# Nanobody mutations against a Trichococcus DNA topoisomerase

The target was a DNA topoisomerase from Trichococcus, possibly a single domain of it: MSDTFFQEKTREQVLEWLRVKYDKGFRYVVRDCVNDTWLVIYSMKPKRYMDDGCWGYRERDFDNIESMPAEIIRNSDMHEISWNNRSPTDLEKLLKIGVK

The starting nanobody (numbered sequentially along the chain): QVQLVETGGGLVQAGGSLRLSCAASGNIFRIKVMGWFRQAPGKQRELVAAIYIGDPTEYADSVKGRFTISRDNTKGSVYLQMNSLKPEDTAVYYCAADKYARDLDDMDYWGRGTQVTVSS

The two are predicted to dock like this:
Amino acid sequence: MSDTFFQEKTREQVLEWLRVKYDKGFRYVVRDCVNDTWLVIYSMKPKRYMDDGCWGYRERDFDNIESMPAEIIRNSDMHEISWNNRSPTDLEKLLKIGVK
Amino acid sequence: QVQLVETGGGLVQAGGSLRLSCAASGNIFRIKVMGWFRQAPGKQRELVAAIYIGDPTEYADSVKGRFTISRDNTKGSVYLQMNSLKPEDTAVYYCAADKYARDLDDMDYWGRGTQVTVSS
Repeated sequence: MSDTFFQEKTREQVLEWLRVKYDKGFRYVVRDCVNDTWLVIYSMKPKRYMDDGCWGYRERDFDNIESMPAEIIRNSDMHEISWNNRSPTDLEKLLKIGVK
Repeated sequence: QVQLVETGGGLVQAGGSLRLSCAASGNIFRIKVMGWFRQAPGKQRELVAAIYIGDPTEYADSVKGRFTISRDNTKGSVYLQMNSLKPEDTAVYYCAADKYARDLDDMDYWGRGTQVTVSS
């Protein structure tokens, strides 16, 4: 029961979840360097913190929680979403929103 | 660079309730998980409850149905509502936080702890 959150999600499960979250205002997905078995989503463009090995909102943006939600999902094998990407992955492009 | 301060511990009779609070300060915008751990004399420190960004939660089996973890999303504060307390819940309770959603045995940041004592 509580295990569902910690279970590895397939690519198809991740994409379905991302579509739901896009409708709720999320726009970016990333993978941290340290602990790369999770994806993290953000509603505004996160910064890559090289010293920490993780992405995050900028400190000045954190005080406005209504515009700064973040969530995670367990996935190890969508390698196109990678710490080595210098920019966070844009959900509109990943989900092909507005492209036919 | 994250500081965690626990409050709300104390002495309570069995069957009673306490609410623990953990105030986080510093560079908290990168925290992916926060939680409560406890350590009784002569025992290893153990997970009590954790809450992840997006609000999924995890509980030790011994506290399920009695304890509730919650978070103030705007402040990075975390709370533990402890109901139906038993003498076996007596321990020092620690707030902990981590920048990564991985094995909870290796949390980056720890508070000093707050004593909870449950008398018969």

All structures and binding outcomes here were computed, and none was checked by experiment.

## CDR3 and CDR1

In the first design, p.Ala101Leu strengthened predicted binding. Ala101, in the binder's CDR3, had touched target Trp38 and made backbone hydrogen bonds to it and Asn35. Leucine kept the Asn35 bond and packed against Asn35, Trp38 and Ile72, probably filling this largely hydrophobic patch better. This became the working design.

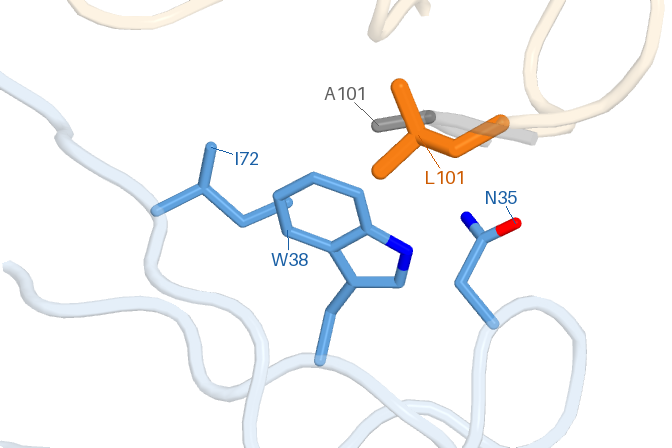
Close-up of p.Ala101Leu with target Asn35, Trp38 and Ile72 (old side chain gray, new orange, target residues blue). Only one of the repeated predictions is pictured each time, with dashes for its possible hydrogen bonds; the description keeps to bonds found in a majority of the models.

Swapped into the working design, p.Phe29Trp and p.Leu101Arg severely impaired modelled binding. The nanobody could no longer be placed reliably. Phe29, in CDR1, had rested on target Tyr49. A charge beside target Trp38 and Ile72 may have been costly, but neither mutation was tested alone here.

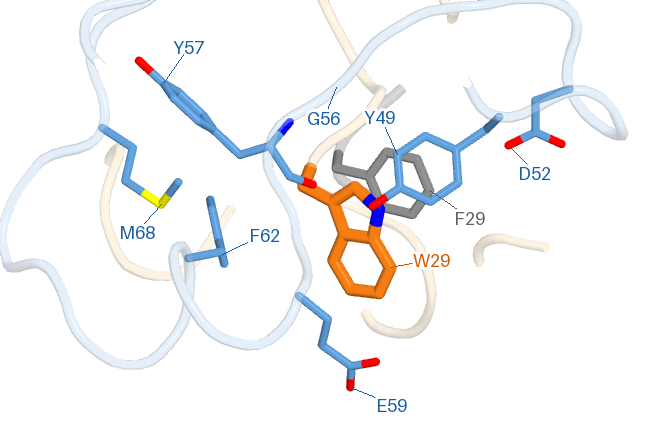
Binder p.Phe29Trp near target Tyr49, Tyr57 and Phe62.

Following p.Phe29Leu, p.Arg30Asn, p.Lys32Gln and p.Leu101His, predicted binding was greatly reduced, again without a trustworthy pose. Binder Arg30 and Lys32 had formed salt bridges with target Asp52 and Asp32, respectively, which neutral amides could not reproduce.

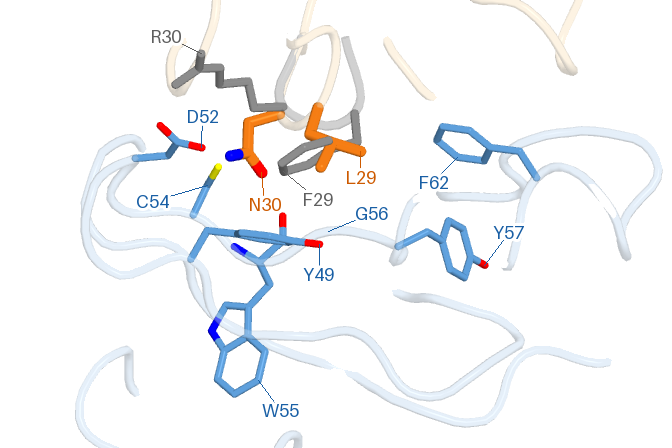
Binder p.Phe29Leu and p.Arg30Asn, laid onto the earlier pose, near target Tyr49, Asp52 and Cys54.

Together, p.Phe29Trp, p.Lys32Gly, p.Tyr100Phe and p.Leu101Asn sharply weakened predicted binding and left the pose uncertain. Binder Tyr100 had touched target Val34, which phenylalanine could plausibly also do. Losing the Lys32 charge and the Leu101 hydrocarbon seemed likelier causes.

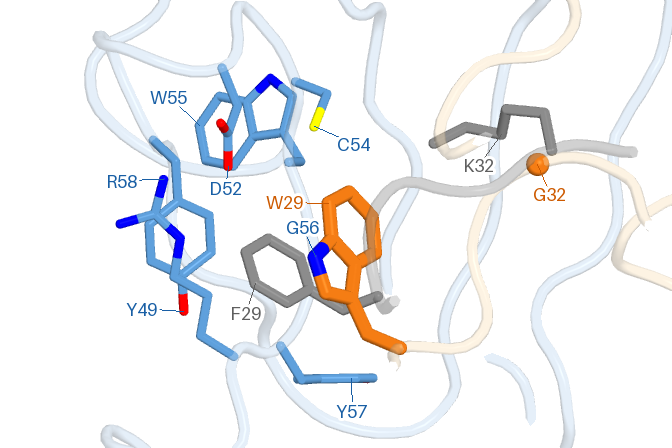
Binder p.Phe29Trp and p.Lys32Gly near target Tyr49, Trp55 and Tyr57.

## CDR1, CDR2 and the target's N-terminus

Introduced into the working design, p.Arg30Met and p.Pro56Tyr greatly boosted predicted binding. Methionine gave up the salt bridge to target Asp52 but still packed against it. In CDR2, Pro56 had touched only target Phe5, whereas tyrosine reached Ser2, Phe5 and Phe6. A larger ring against these phenylalanines was an attractive explanation, though the credit could not be divided. Both mutations were carried forward.

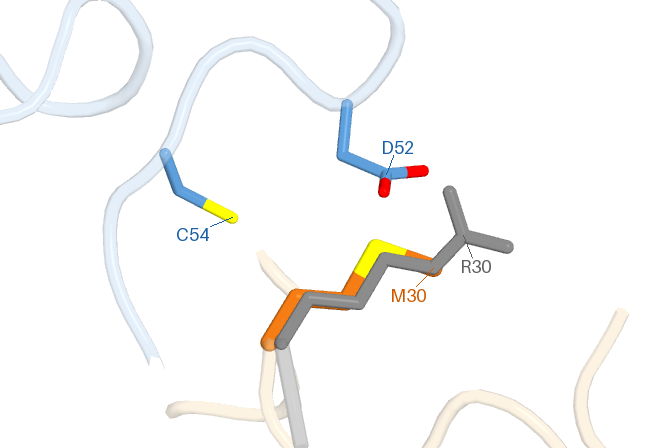
Binder p.Arg30Met with target Asp52 and Cys54.

After p.Phe29Gly, p.Tyr52Pro, p.Ile53Asn and p.Leu101Ile, computed binding was essentially unaltered. Binder Phe29 had by now spread across target Tyr49, Asp52, Cys54 and Gly56 to Arg58. Glycine replaced that packing with a backbone hydrogen bond to Tyr57. Binder Pro52 kept target Phe5 but lost Phe6, position 53 moved from Ile72 to Glu71, and Ile101 still covered Trp38 and Ile72. The pose shifted, and new contacts from binder Ile28 to target Glu66, Ser67 and Met68 perhaps compensated. The working design stayed.

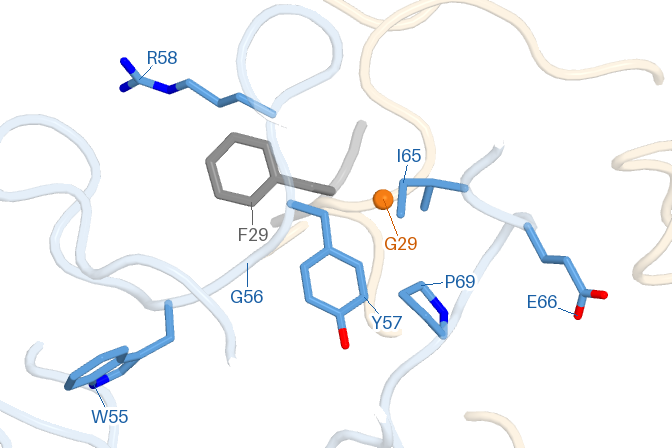
Binder p.Phe29Gly near target Trp55, Gly56 and Tyr57.

The combination of p.Phe29Tyr, p.Met30Arg, p.Tyr56Ile and p.Tyr100Arg weakened predicted binding. In a shifted pose, binder Tyr29 lay along target Tyr57, Arg58, Glu59 and Phe62, while Arg100 kept the Val34 contact. Binder Arg30 restored the Asp52 salt bridge, evidently not enough to rescue the design. Binder Ile56 held target Phe5 and Phe6 but lost Ser2, and binder Tyr52 slipped off Phe5.

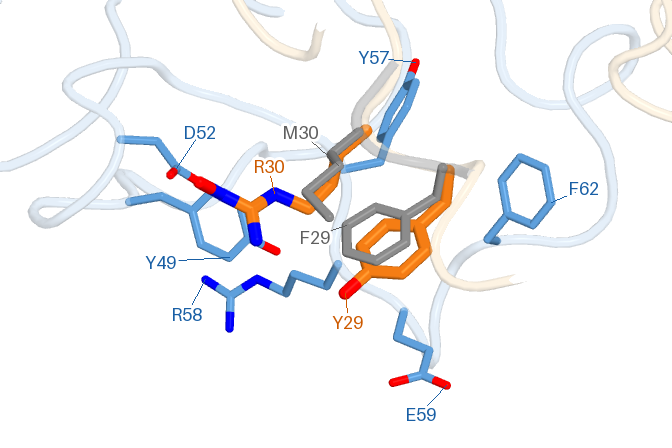
Binder p.Phe29Tyr and p.Met30Arg near target Tyr49, Asp52 and Phe62, with the old binder laid onto the new pose.

Swapped into the working design, p.Phe29Tyr, p.Glu58Thr, p.Tyr100Arg and p.Asp105Asn boosted modelled binding. The pose moved, with binder Tyr29 packing against target Tyr49, Glu59 and Phe62 and making a backbone hydrogen bond to Tyr57. Binder Ile28 gained Phe62, Gly54 bonded to the Ala70 backbone, and Arg100 stayed on Val34. Binder Glu58 had only grazed Phe6, and neither Thr58 nor position 105 made lasting contact, though removing negative charge may have suited this acidic surface.

All four mutations were kept. Since Tyr29 and Arg100 were also in the preceding design, the difference presumably came from retaining Met30 and Tyr56, from the changes at 58 and 105, or both.

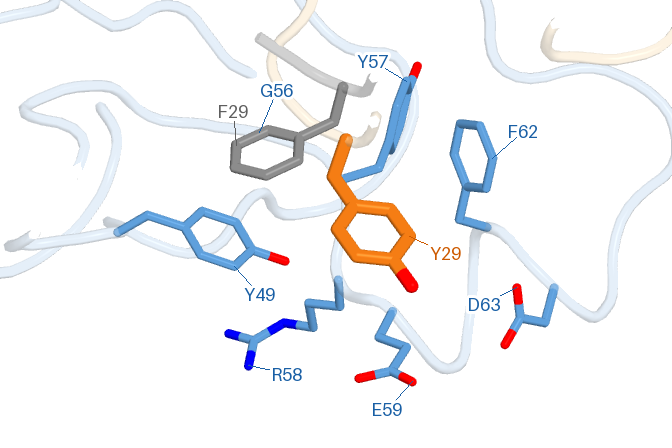
Binder p.Phe29Tyr with target Tyr49, Tyr57, Glu59 and Phe62.

Following p.Tyr56Asn, predicted binding was about the same, and the working design stood. Tyrosine had hydrogen-bonded to target Asp3 and packed against Asp3, Phe5 and Phe6. Asparagine kept only Phe5, while binder Asn73 picked up target Glu66. Apparently the ring and its hydrogen bond were dispensable.

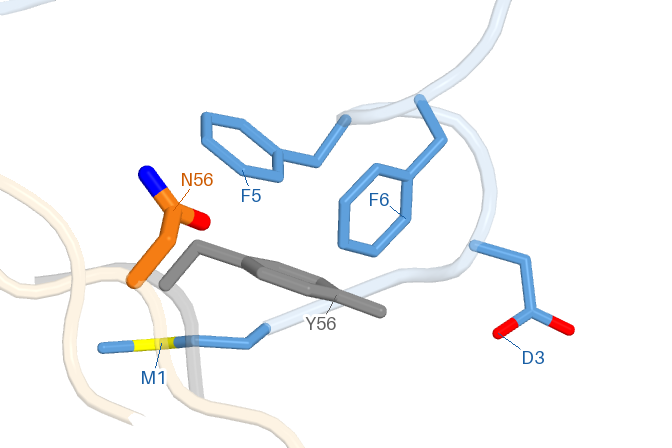
Binder p.Tyr56Asn near target Asp3, Phe5 and Phe6.

The mutation p.Tyr56Gly weakened predicted binding. Glycine lost target Asp3 and Phe6 and merely brushed Phe5. Read alongside asparagine, this suggested that position 56 needed enough side chain to lean on Phe5, although added loop flexibility could also have contributed.

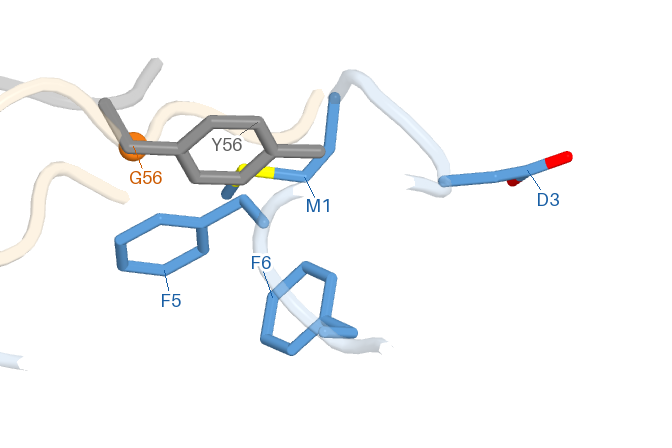
Binder p.Tyr56Gly near target Asp3, Phe5 and Phe6.

## The Trp38 patch and the surrounding loops

Placed in the working design, p.Leu101Pro did not appreciably alter modelled binding and was not kept. Proline, which has no backbone NH, lost the hydrogen bond to target Asn35 but still packed against Asn35, Trp38 and Ile72. Binder Arg100 also gained contact with Asn35. Nonpolar coverage therefore seemed more important than that bond.

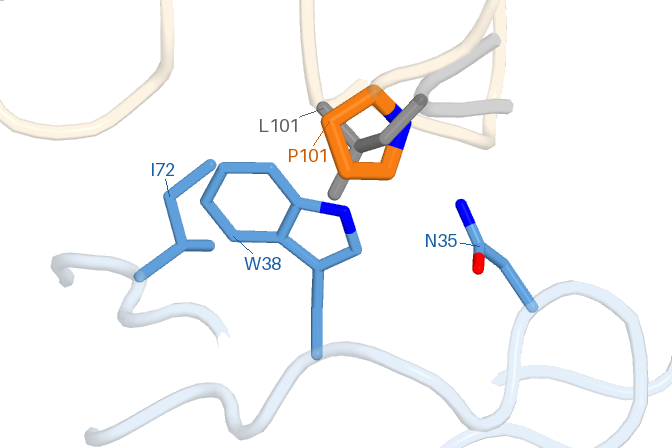
Binder p.Leu101Pro with target Asn35, Trp38 and Ile72.

With p.Asn27Leu, p.Tyr29His, p.Lys32Ser and p.Gly54Thr, predicted binding was greatly reduced. Binder position 27 lost a marginal contact with target Asp52. His29 kept target Tyr49 and Phe62 but not the Tyr57 bond, and Ser32 lost both the Asp32 salt bridge and Val40. Binder Thr54 traded the Ala70 backbone bond for packing on Glu71 and Ile72. The pose shifted and binder Lys99 left target Asp52 and Cys54, so the damage was probably distributed.

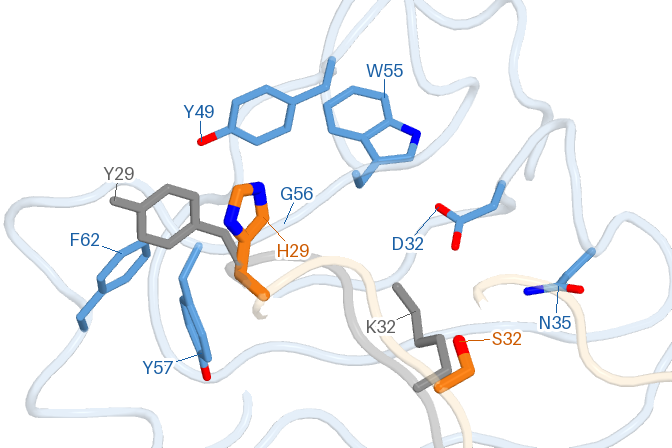
Binder p.Tyr29His and p.Lys32Ser near target Asp32, Tyr49, Tyr57 and Phe62.

Combining p.Ile28Val, p.Gly54Ser, p.Tyr56Ser and p.Lys99Ala markedly weakened computed binding. The shorter Val28 fell away from target Phe62, Ser54 lost the Ala70 bond, and Ser56 retained only Phe5. In CDR3, Lys99 had formed a salt bridge with target Asp52, packed against Cys54 and bonded to Asn35 through its backbone. Alanine just skimmed Cys54. Any of these losses could have mattered.

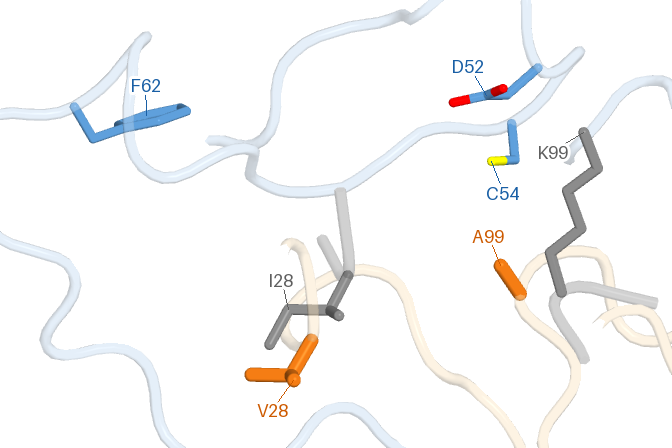
Binder p.Lys99Ala and p.Ile28Val near target Asp52, Cys54 and Phe62.

Swapped in alone, p.Tyr29Trp left predicted binding much as it was and was not adopted. Tryptophan preserved the contacts with target Tyr49, Glu59 and Phe62 and the Tyr57 backbone bond, adding packing on Tyr57. The site had room for a larger ring, which hinted that the earlier Trp29 designs had suffered from their other mutations.

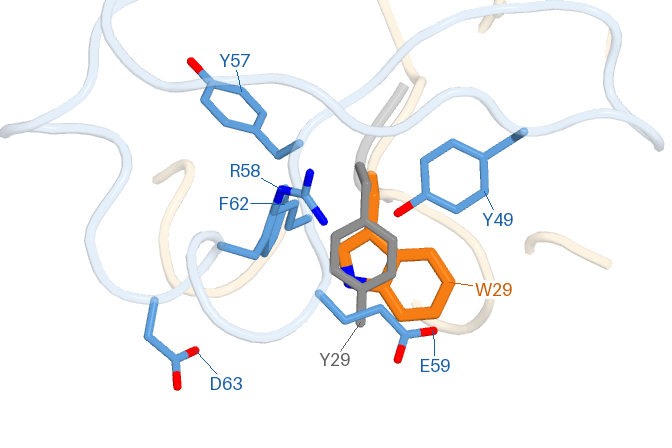
Binder p.Tyr29Trp with target Tyr49, Tyr57, Glu59 and Phe62.

Following p.Ile28Pro, p.Tyr29Arg, p.Gly54Glu and p.Leu101Arg, predicted binding fell steeply, and no dependable pose emerged. Binder Ile28 and Tyr29 had shared target Phe62, Gly54 had met the Ala70 backbone, and Leu101 had covered Trp38. Charges at these largely nonpolar contacts were a plausible cause.

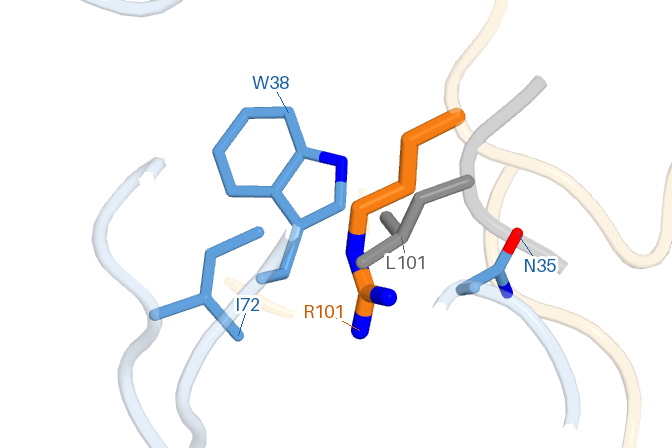
Binder p.Leu101Arg near target Asn35, Trp38 and Ile72.

The set p.Tyr29Leu, p.Lys32Leu, p.Tyr52Val and p.Leu101Ala drastically weakened predicted binding, leaving the placement unresolved. It removed the binder rings facing target Tyr49, Phe5 and Phe6, took away the charge paired with Asp32, and undid the earlier gain beside Trp38. Hydrophobicity alone apparently could not replace shape and charge.

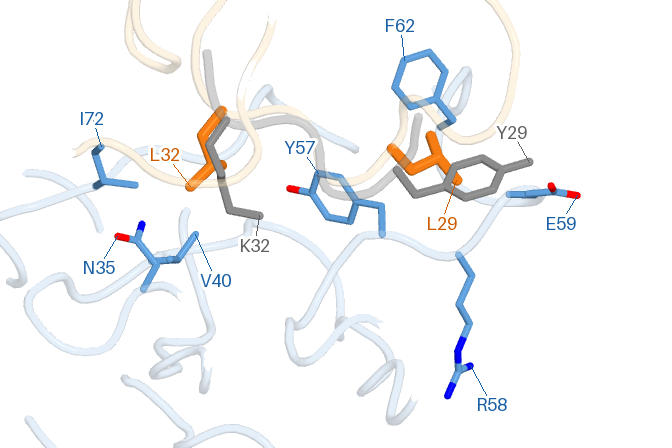
Binder p.Tyr29Leu and p.Lys32Leu near target Val40, Tyr57 and Phe62.

## The whole interface

The best design overall carried p.Phe29Tyr, p.Arg30Met, p.Pro56Tyr, p.Glu58Thr, p.Tyr100Arg, p.Ala101Leu and p.Asp105Asn. Its interface was modelled confidently, and its predicted binding was far better than at the start.

Its sequence: QVQLVETGGGLVQAGGSLRLSCAASGNIYMIKVMGWFRQAPGKQRELVAAIYIGDYTTYADSVKGRFTISRDNTKGSVYLQMNSLKPEDTAVYYCAADKRLRDLNDMDYWGRGTQVTVSS

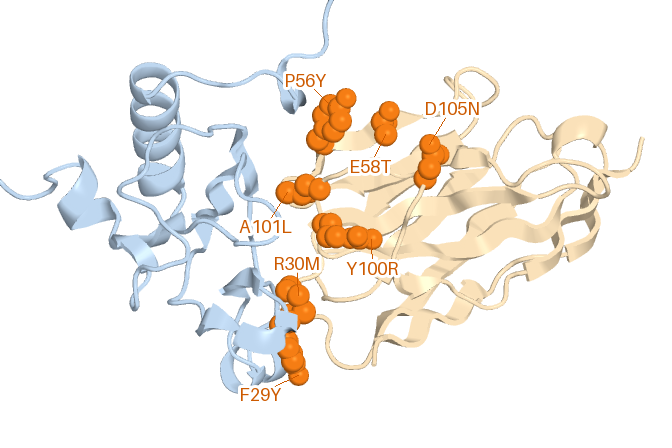
The final complex, with the target pale blue, the binder pale orange and side chains that differ from the start as orange spheres.

The predictions favored covering the target's aromatic patches. Binder position 101 suited a nonpolar side chain larger than alanine against Trp38 and Ile72, with leucine or proline doing about equally well. Position 29 accepted tyrosine or tryptophan between Tyr49 and Phe62, flanked by Ile28 and Met30. Binder Tyr52 and a side chain at 56, tyrosine or asparagine, covered target Phe5.

They also favored keeping binder Lys32 and Lys99 opposite target Asp32 and Asp52, and Gly54 beside Ala70. Framework Lys75 added hydrogen bonds to the backbone of target Phe62 and Ile65.

The clearest thing to avoid was glycine at 56. Designs that replaced Lys32, Gly54 or Lys99, or put a polar or charged residue at 101, all had much weaker predicted binding, but each carried other mutations too, so those warnings were less certain.